The target is a bacterial PepSY domain-containing protein.

Target sequence: MKVNLRTGSRLALMLLAICASASARDLGQDEALHLRQKGIIAPLEHLLGPALARYPGARLLDAELEEHKDRPVRYIYEIELLTVDGVVRELELDANTGELLKDKEDD

Starting nanobody (VHH), numbered sequentially along the chain, as is the target: QLQLVESGGGLVQAGGSMRLSCAASGSISGLTLGWHRQAPGKQRELVAAIYDRNTLYDDSVKGRFTISRDNTKNTVYLQMNSLKVEDTAVYYCARFDLLGLQVKSYWGQGTQVTVSS

Predicted structure:
């Protein structure tokens, strides 16, 4: 009995189509307080300073807590700044660590 | 007004290390502090910032530079490792406040860092 162990198979690249339902929403003050009390997010005032240091002289326009169920980082502070050059920047911070996830010109 | 004085700059070979210090004239507790740099012909850009335990780094220095502070000495540090010629710049220590909705900044005099190939 002859056993042929020739393996010439290409490893099939299994494309996992992750059907991520885009799910982002703004959270209210009561929800934010709840998440802070559980240690899931840090207070915005603790994370904001280092992020704002990127744009000296800018004006803070808006700051919102968002939940993104379809992303690796679920809770994000979205910060909008008007720079001294008159450009609106959108920053996204990991609401737990303050890591800068995105910095783009706002449309 | 809080004064900020940088030191520790100089000439270093590419691949080398250097530590910058920023001595404040008073307490740095509760302040946002950081480092910017300006290369010749370029705009000043953030390198790193710190508030309490929270740090933020520019992508160009992540993993190579470390910001830290010592509140008992009123000093902020920038440890720079794996230096590249592109890191050549004047490095400024700064304090940042949010006054109302306006980001206010206060700068030291700067210290030159030159990375030679």
């Amino acid at each position: 009995m002859k056993v042929n162990l020739r393996t010439g198979s290409r490893l099939a690249l299994m494309l996992l189509a992750i059907c991520a339902s885009a799910s982002a929403r703004d959270l209210g003050q009561d929800e934010a307080l709840h998440l802070r009390q559980k240690g899931i997010i840090a207070p915005l005032e603790h994370l904001l300073g280092p992020a704002l240091a990127r744009y000296p002289g800018a004006r803070l326009l808006d700051a919102e807590l968002e939940e993104h169920k379809d992303r690796p980082v679920r809770y994000i502070y979205e910060i909008e700044l008007l720079t001294v050059d008159g450009v609106v920047r959108e920053l996204e911070l990991d609401a737990n660590t303050g890591e800068l996830l995105k910095d783009k010109e706002d449309d | 007004q809080l004064q900020l004085v940088e030191s520790g700059g100089g000439l270093v070979q590419a691949g080398g290390s250097m530590r910058l210090s920023c001595a404040a004239s008073g307490s740095i507790s509760g302040l946002t502090l950081g480092w910017h740099r300006q290369a010749p012909g370029k705009q000043r850009e953030l390198v790193a910032a710190i508030y309490d335990r929270n740090t933020l780094y520019d992508d160009s220095v992540k993993g190579r530079f470390t910001i830290s502070r010592d509140n008992t000495k009123n000093t902020v540090y920038l440890q720079m490792n794996s230096l590249k010629v592109e890191d050549t710049a004047v490095y400024y220590c700064a304090r940042f406040d949010l006054l109302g909705l306006q980001v206010k900044s206060y700068w030291g005099q700067g210290t030159q860092v030159t990375v030679s190939s």

Every structure and binding outcome here is a prediction from a modelled interface, not a measurement.

## Step 1: T32N

T32N is predicted to impair binding severely. In the starting design, Thr32 of CDR1 rests against Gly49 and Pro50 on a target helix; with asparagine, the binder cannot be placed reliably. That patch offers little to a polar side chain, so it may suit compact threonine and its methyl group better than an amide. The starting design remains the current lead.

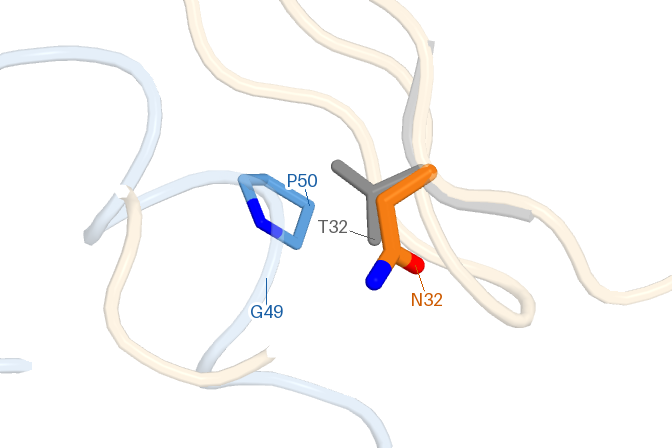
T32N overlaid on the earlier pose, with the old side chain in gray, the new one in orange and target Gly49 and Pro50 in blue. In every panel, a dashed line is a polar contact in that particular model; the text counts only contacts that most of the models share.

## Step 2: V103S

The V103S variant is expected to keep about the same affinity. Val103 in CDR3 contacts target Leu52 and Ala58, and its backbone hydrogen-bonds to those of Gly57 and Ala58. Serine gives up the packing and the backbone pairing with Gly57, but its hydroxyl bonds to the backbone of Gly57 and Ala58. With gains and losses elsewhere too, the new polar contacts plausibly offset the lost nonpolar ones. The current lead keeps valine.

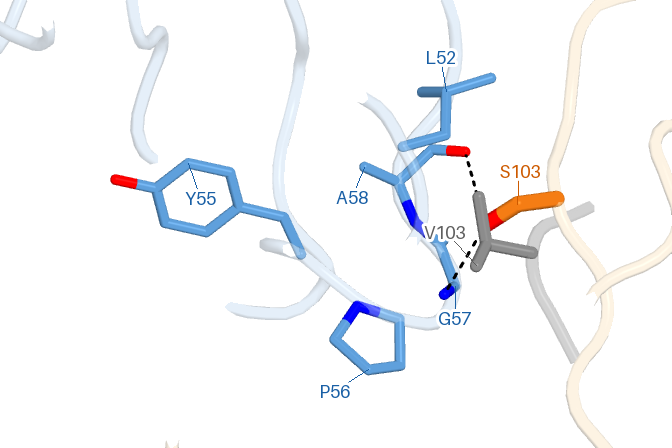
V103S beside target Leu52, Gly57 and Ala58.

## Step 3: Q102V and S105W

The computed effect of Q102V with S105W is strongly negative. In the current lead's CDR3, Gln102 hydrogen-bonds to the target backbone at Gly57 and Ala58, while Ser105 only grazes target Pro56. The variant has no dependable bound model. Valine cannot make glutamine's side-chain bonds and tryptophan may be too bulky, but their effects cannot be separated. Neither is kept.

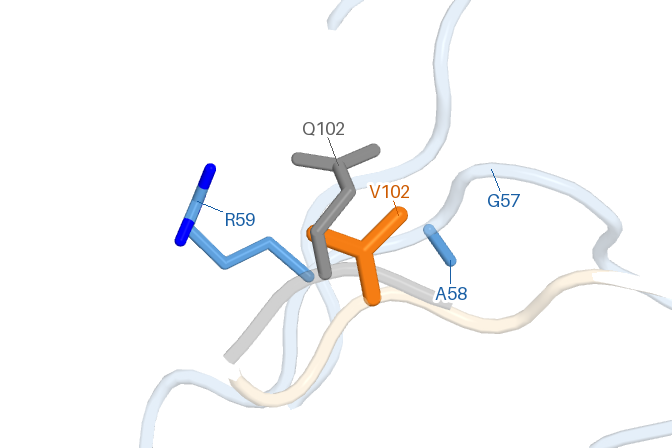
Q102V beside target Gly57, Ala58 and Arg59.

## Step 4: V103A

When V103A is introduced into the current lead, predicted binding is weakened. Alanine preserves the backbone pairing and still touches target Leu52, but no longer packs against Ala58. Binder Asn54 also loses its bond to target His46, and binder Leu98 its contact with target Leu60. Serine shares those distant losses at no net cost, which suggests that alanine suffers from removing packing without offering a hydroxyl in return. Valine stays.

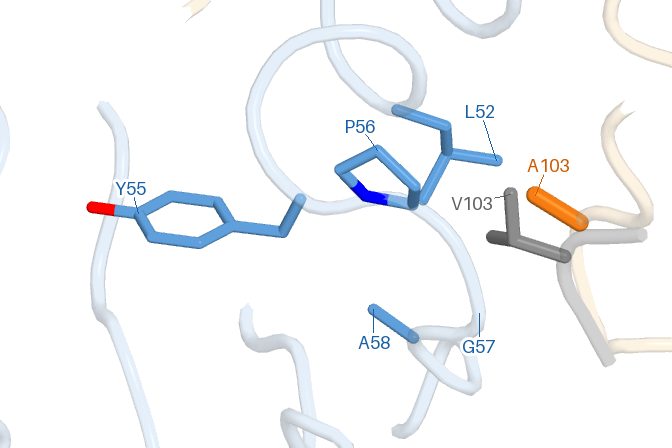
V103A with target Leu52 and the stretch from Tyr55 to Ala58.

## Step 5: L98F

L98F probably impairs binding, according to the prediction. Leu98 in CDR3 lies against target Leu52 and Leu60. Phenylalanine keeps Leu52 but trades Leu60 for Leu48, and binder Gln102 loses its bond to target Gly57. The ring is still hydrophobic, so the difficulty seems to be its shape, which may disturb the neighboring part of the loop. Leucine is retained.

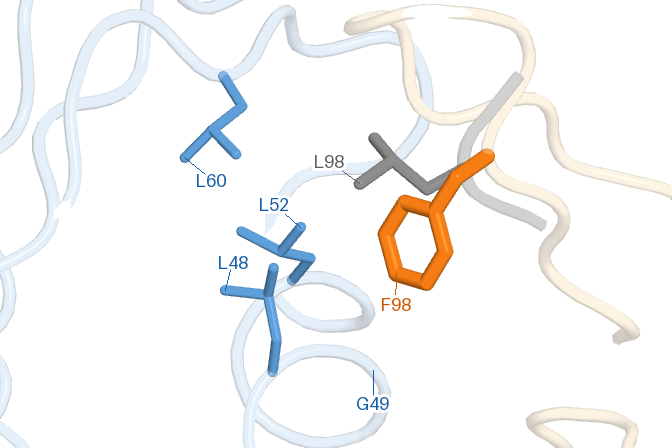
L98F among target Leu48, Leu52 and Leu60.

## Step 6: N54D

The N54D variant is predicted to lose much of its affinity. Asn54 in CDR2 hydrogen-bonds to the backbone of target His46 and touches Leu47. Aspartate is almost the same size, yet yields no trustworthy complex. It cannot donate a hydrogen bond as the amide can, and it would put a charge beside a leucine; either could explain the loss. The substitution is dropped.

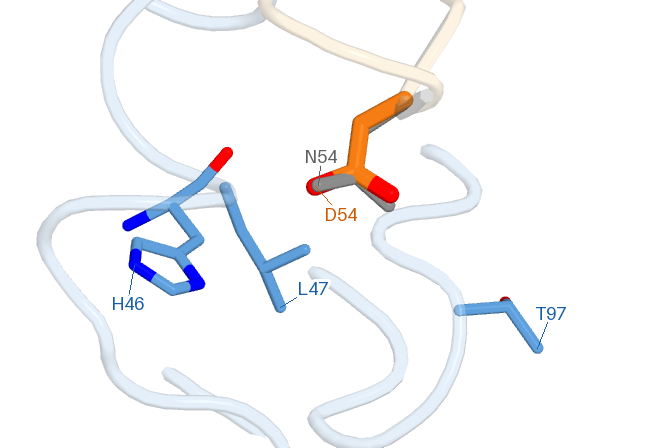
N54D overlaid on the earlier pose, near target His46, Leu47 and Thr97.

## Step 7: V103K

The modelled effect of V103K on binding is strongly negative. Valine sits against target Leu52 and Ala58, where the two backbones pair, whereas the lysine variant finds no convincing placement. Bringing a long, charged side chain into this close, largely nonpolar site is a likely cost. The current lead is unchanged.

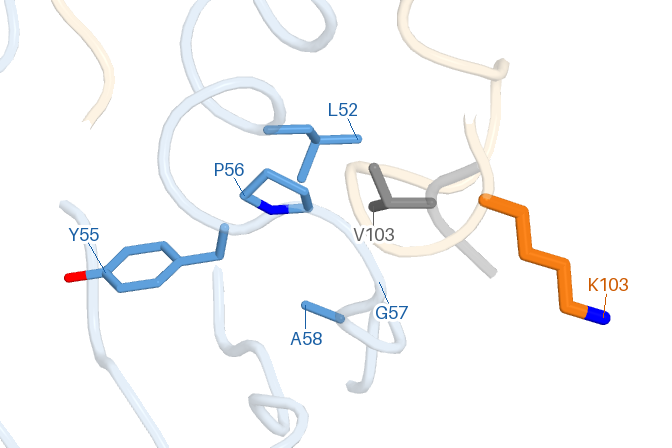
V103K overlaid on the earlier pose, near target Leu52, Pro56 and Ala58.

## Step 8: Y51Q and F96K

When Y51Q and F96K enter the current lead together, predicted binding is greatly weakened. Tyr51 in CDR2 covers target His46 and Pro50, and Phe96 in CDR3 covers target Ala53 and Pro56. With both rings replaced, the bound arrangement is uncertain. Polar or charged groups probably serve these mostly nonpolar surfaces poorly, though neither substitution can be blamed alone. Both are set aside.

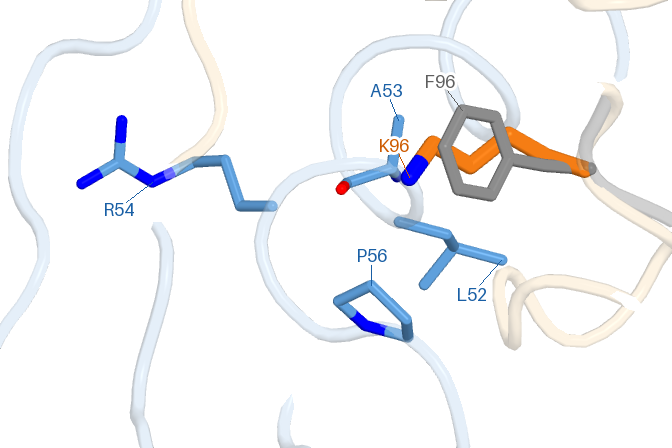
F96K overlaid on the earlier pose, near target Leu52, Ala53 and Pro56.

## Step 9: L98D

L98D is expected to impair binding severely. It removes the binder leucine that meets target Leu52 and Leu60, and no reliable complex emerges. A carboxylate there would have to shed water with no compensating partner. Together with L98F, this suggests that the site needs both nonpolar character and a suitable shape. Leu98 stays.

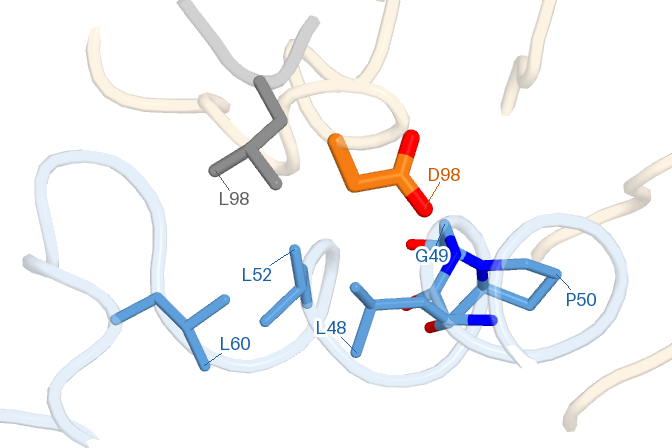
L98D overlaid on the earlier pose, facing target Leu48, Leu52 and Leu60.

## Step 10: L56I

The L56I variant loses predicted affinity. Leu56 in CDR2 spans target Pro50, Ala51 and Arg54; isoleucine holds Pro50 and Ala51 but no longer meets Arg54. The two side chains are isomers, so the position of the branch appears to matter, with leucine carrying its bulk farther from the backbone. The current lead keeps leucine.

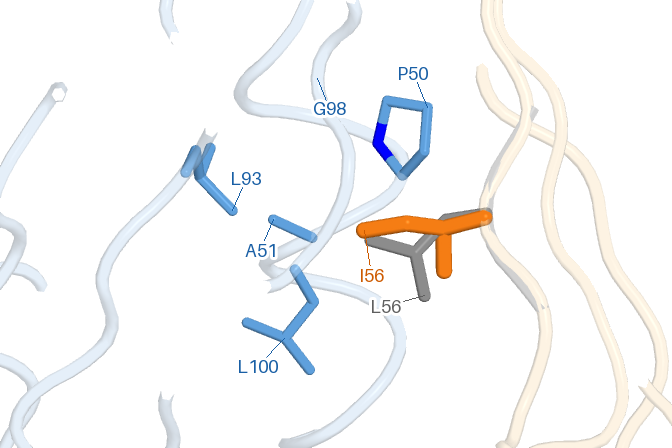
L56I with the old binder overlaid on the new pose, near target Pro50, Ala51 and Leu100.

## Step 11: F96I

The computed effect of F96I on binding is positive. Binder Phe96 contacts target Ala53 and Pro56, while isoleucine contacts Leu52 and Ala53. The position stays hydrophobic, and a smaller, branched side chain may fit against the target helix more easily than a flat ring. This variant becomes the current lead.

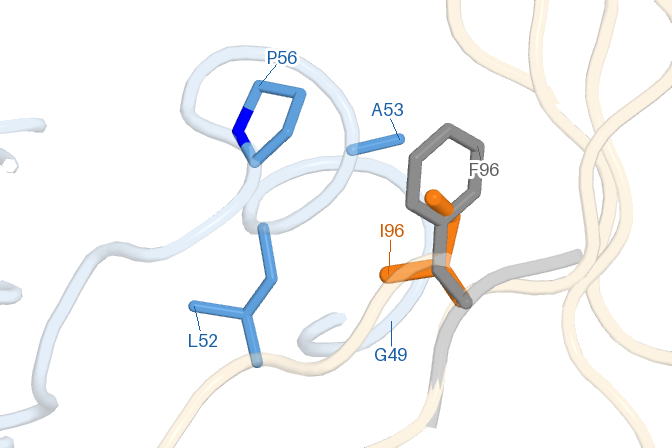
F96I beside target Leu52, Ala53 and Pro56.

## Step 12: L101N

When L101N is introduced into the current lead, modelled binding improves. Leu101 in CDR3 lies along target Arg59 and Leu60 and pairs with Leu60 backbone to backbone. Asparagine keeps all of this and adds a side-chain hydrogen bond to the Leu60 backbone. That bond may contribute, though it need not be the only way to suit this strand. L101N is carried forward with F96I.

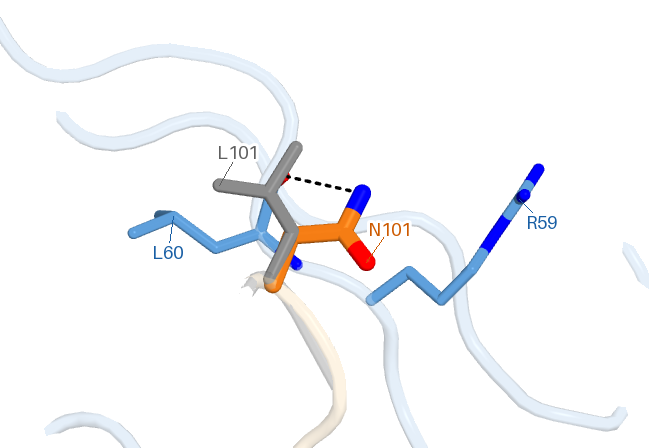
L101N alongside target Arg59 and Leu60.

## Step 13: S105F

S105F is predicted to impair binding. Binder Ser105 only brushes target Pro56 and Gly57, whereas phenylalanine reaches Ala53, Tyr55 and Pro56. A salt bridge from binder Asp58 to target Arg54, present at the start but absent from the current lead, also returns. However, binder Ile96 loses target Leu52, and binder Gln102 loses its bond to target Ala58. The ring may make its contacts at its neighbors' expense, and it is not kept.

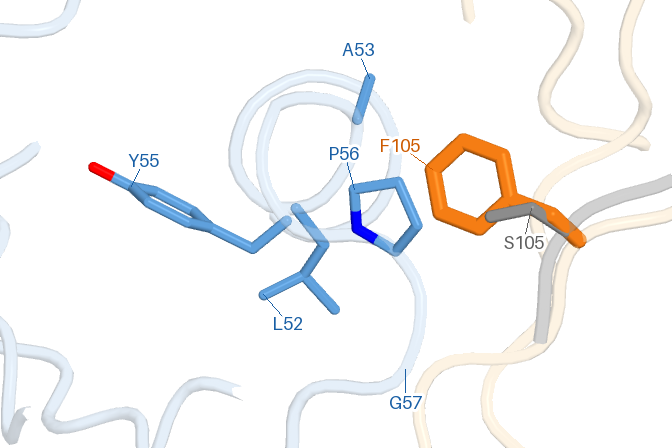
S105F near target Ala53, Tyr55 and Pro56.

## Step 14: I50E and Q102M

The variant with I50E and Q102M shows a large loss of predicted affinity. Ile50 in CDR2 has only marginal contact with target Pro50, and binder Gln102 bonds to the backbone of target Gly57 and Ala58. The new model is too uncertain to read. Methionine lacks the amide, and glutamate might unsettle CDR2. As in step 3, Gln102 changes alongside another residue, so its own importance is unresolved. Both substitutions are dropped.

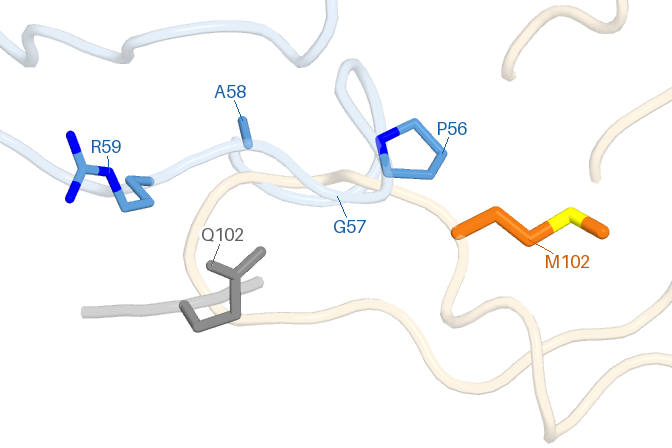
Q102M overlaid on the earlier pose, near target Gly57, Ala58 and Arg59.

## Step 15: A49V

The expected effect of A49V on binding is strongly negative. Ala49 in CDR2 touches target Pro50, and valine reaches Ala53 as well. Meanwhile binder Leu56 loses target Ala51, and binder Gln102 loses its bonds to target Gly57 and Ala58. Extra bulk at this close approach probably shifts the binder enough to disturb even CDR3. Alanine stays.

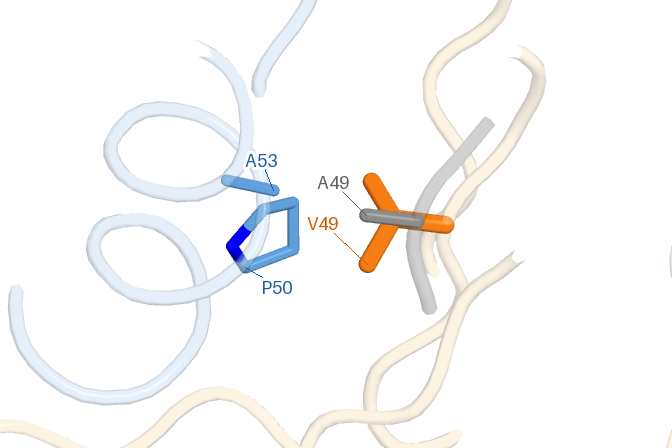
A49V facing target Pro50 and Ala53.

## Step 16: N54Y and S105A

When N54Y and S105A are introduced together, predicted binding improves. Binder Tyr54 gives up asparagine's hydrogen bond to target His46 and instead lies across Ala42, His46 and Leu47. Binder Ala105 settles against target Pro56, which serine only skimmed.

Elsewhere, the Asp58 salt bridge returns, and binder Ile96 and Gln102 lose the same contacts as in step 13, so those shifts alone explain neither outcome. Better nonpolar packing at either substituted site could account for the gain, and the credit cannot be divided. Both join the current lead.

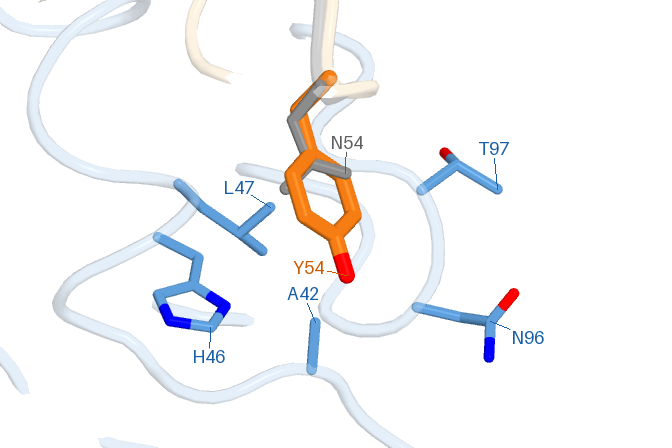
N54Y beside target Ala42, His46 and Leu47.

## Step 17: N101F

N101F probably makes little difference to modelled binding. Phenylalanine retains the contacts with target Arg59 and Leu60 and the backbone pairing, but lacks asparagine's side-chain bond. That bond therefore looks dispensable, perhaps because a broad ring compensates in a way that leucine does not. The current lead keeps Asn101.

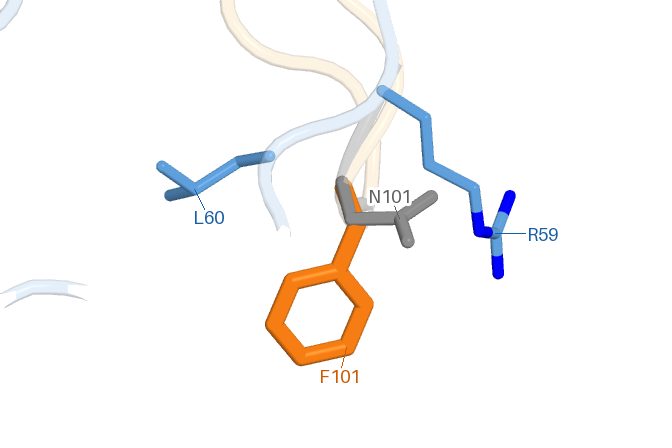
N101F alongside target Arg59 and Leu60.

## Step 18: V103Y

The V103Y variant roughly keeps its predicted affinity. Binder Val103 now contacts target Leu52, Pro56 and Ala58; tyrosine extends to Leu48, Gly49 and Leu52, with the backbone pairing intact. Binder Leu98 loses target Leu52 and Leu60, and binder Asn101 loses its side-chain bond, while binder Lys62 and Gln102 gain contacts with target Leu100 and Arg59, respectively. The ring seems to redistribute contact without a net benefit, and valine is retained.

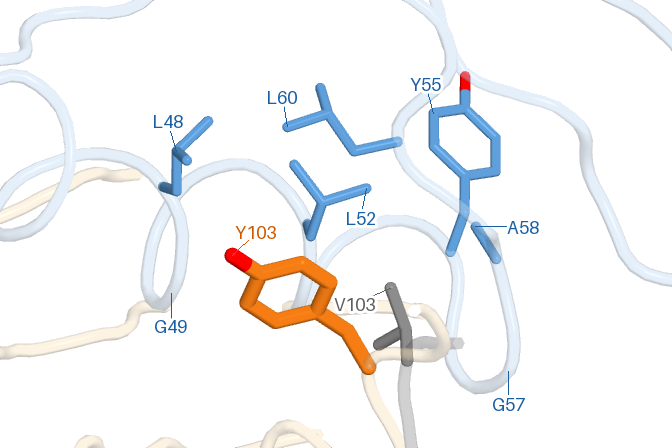
V103Y near target Leu48, Gly49, Leu52 and Ala58.

## The final design

The best design overall is that of step 16, carrying N54Y, F96I, L101N and S105A. It is predicted to bind far better than the start, and its interface is modelled with confidence.

Final sequence: QLQLVESGGGLVQAGGSMRLSCAASGSISGLTLGWHRQAPGKQRELVAAIYDRYTLYDDSVKGRFTISRDNTKNTVYLQMNSLKVEDTAVYYCARIDLLGNQVKAYWGQGTQVTVSS

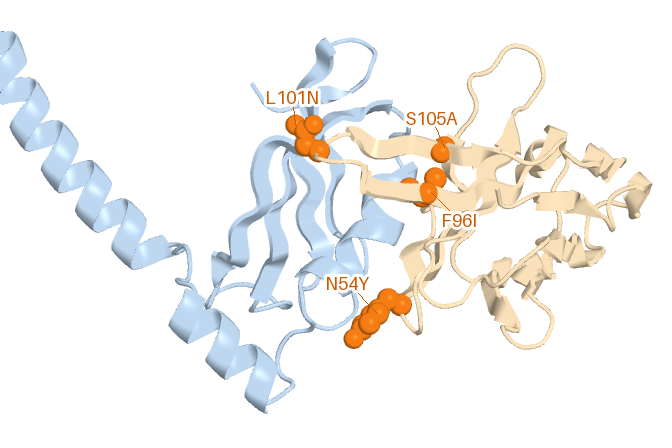
The final complex, with the target in pale blue, the binder in pale orange and the side chains changed by N54Y, F96I, L101N and S105A as orange spheres.

## What this target wants

The predictions favor a closely fitted, mostly nonpolar surface over the target helix from His46 to Arg54. On the binder, that means compact Thr32 and small Ala49, aromatic Tyr51 and Tyr54, and aliphatic Leu56, Ile96 and Leu98, the last also reaching target Leu60. Small Ala105 meets target Pro56, although it and Tyr54 are supported only as a pair.

Along the target strand from Gly57 to Leu60, the models favor backbone pairing through binder positions 101 and 103, with more freedom in the side chains. Asparagine and phenylalanine do about equally well at 101. Serine and tyrosine can each match valine at 103, whereas alanine falls short. Binder Asp58 and Lys62 form salt bridges with target Arg54 and Glu99, and framework His36, Leu46 and Trp107 also make contact, but none of these is varied here.

The predictions disfavor new charge against the nonpolar patches, as with aspartate at binder position 54 or 98 and lysine at 103. They also disfavor asparagine at 32, altered branching at 56 and added bulk at 49, 98 or 105, where a larger side chain can reach new target residues and still lower the expected affinity.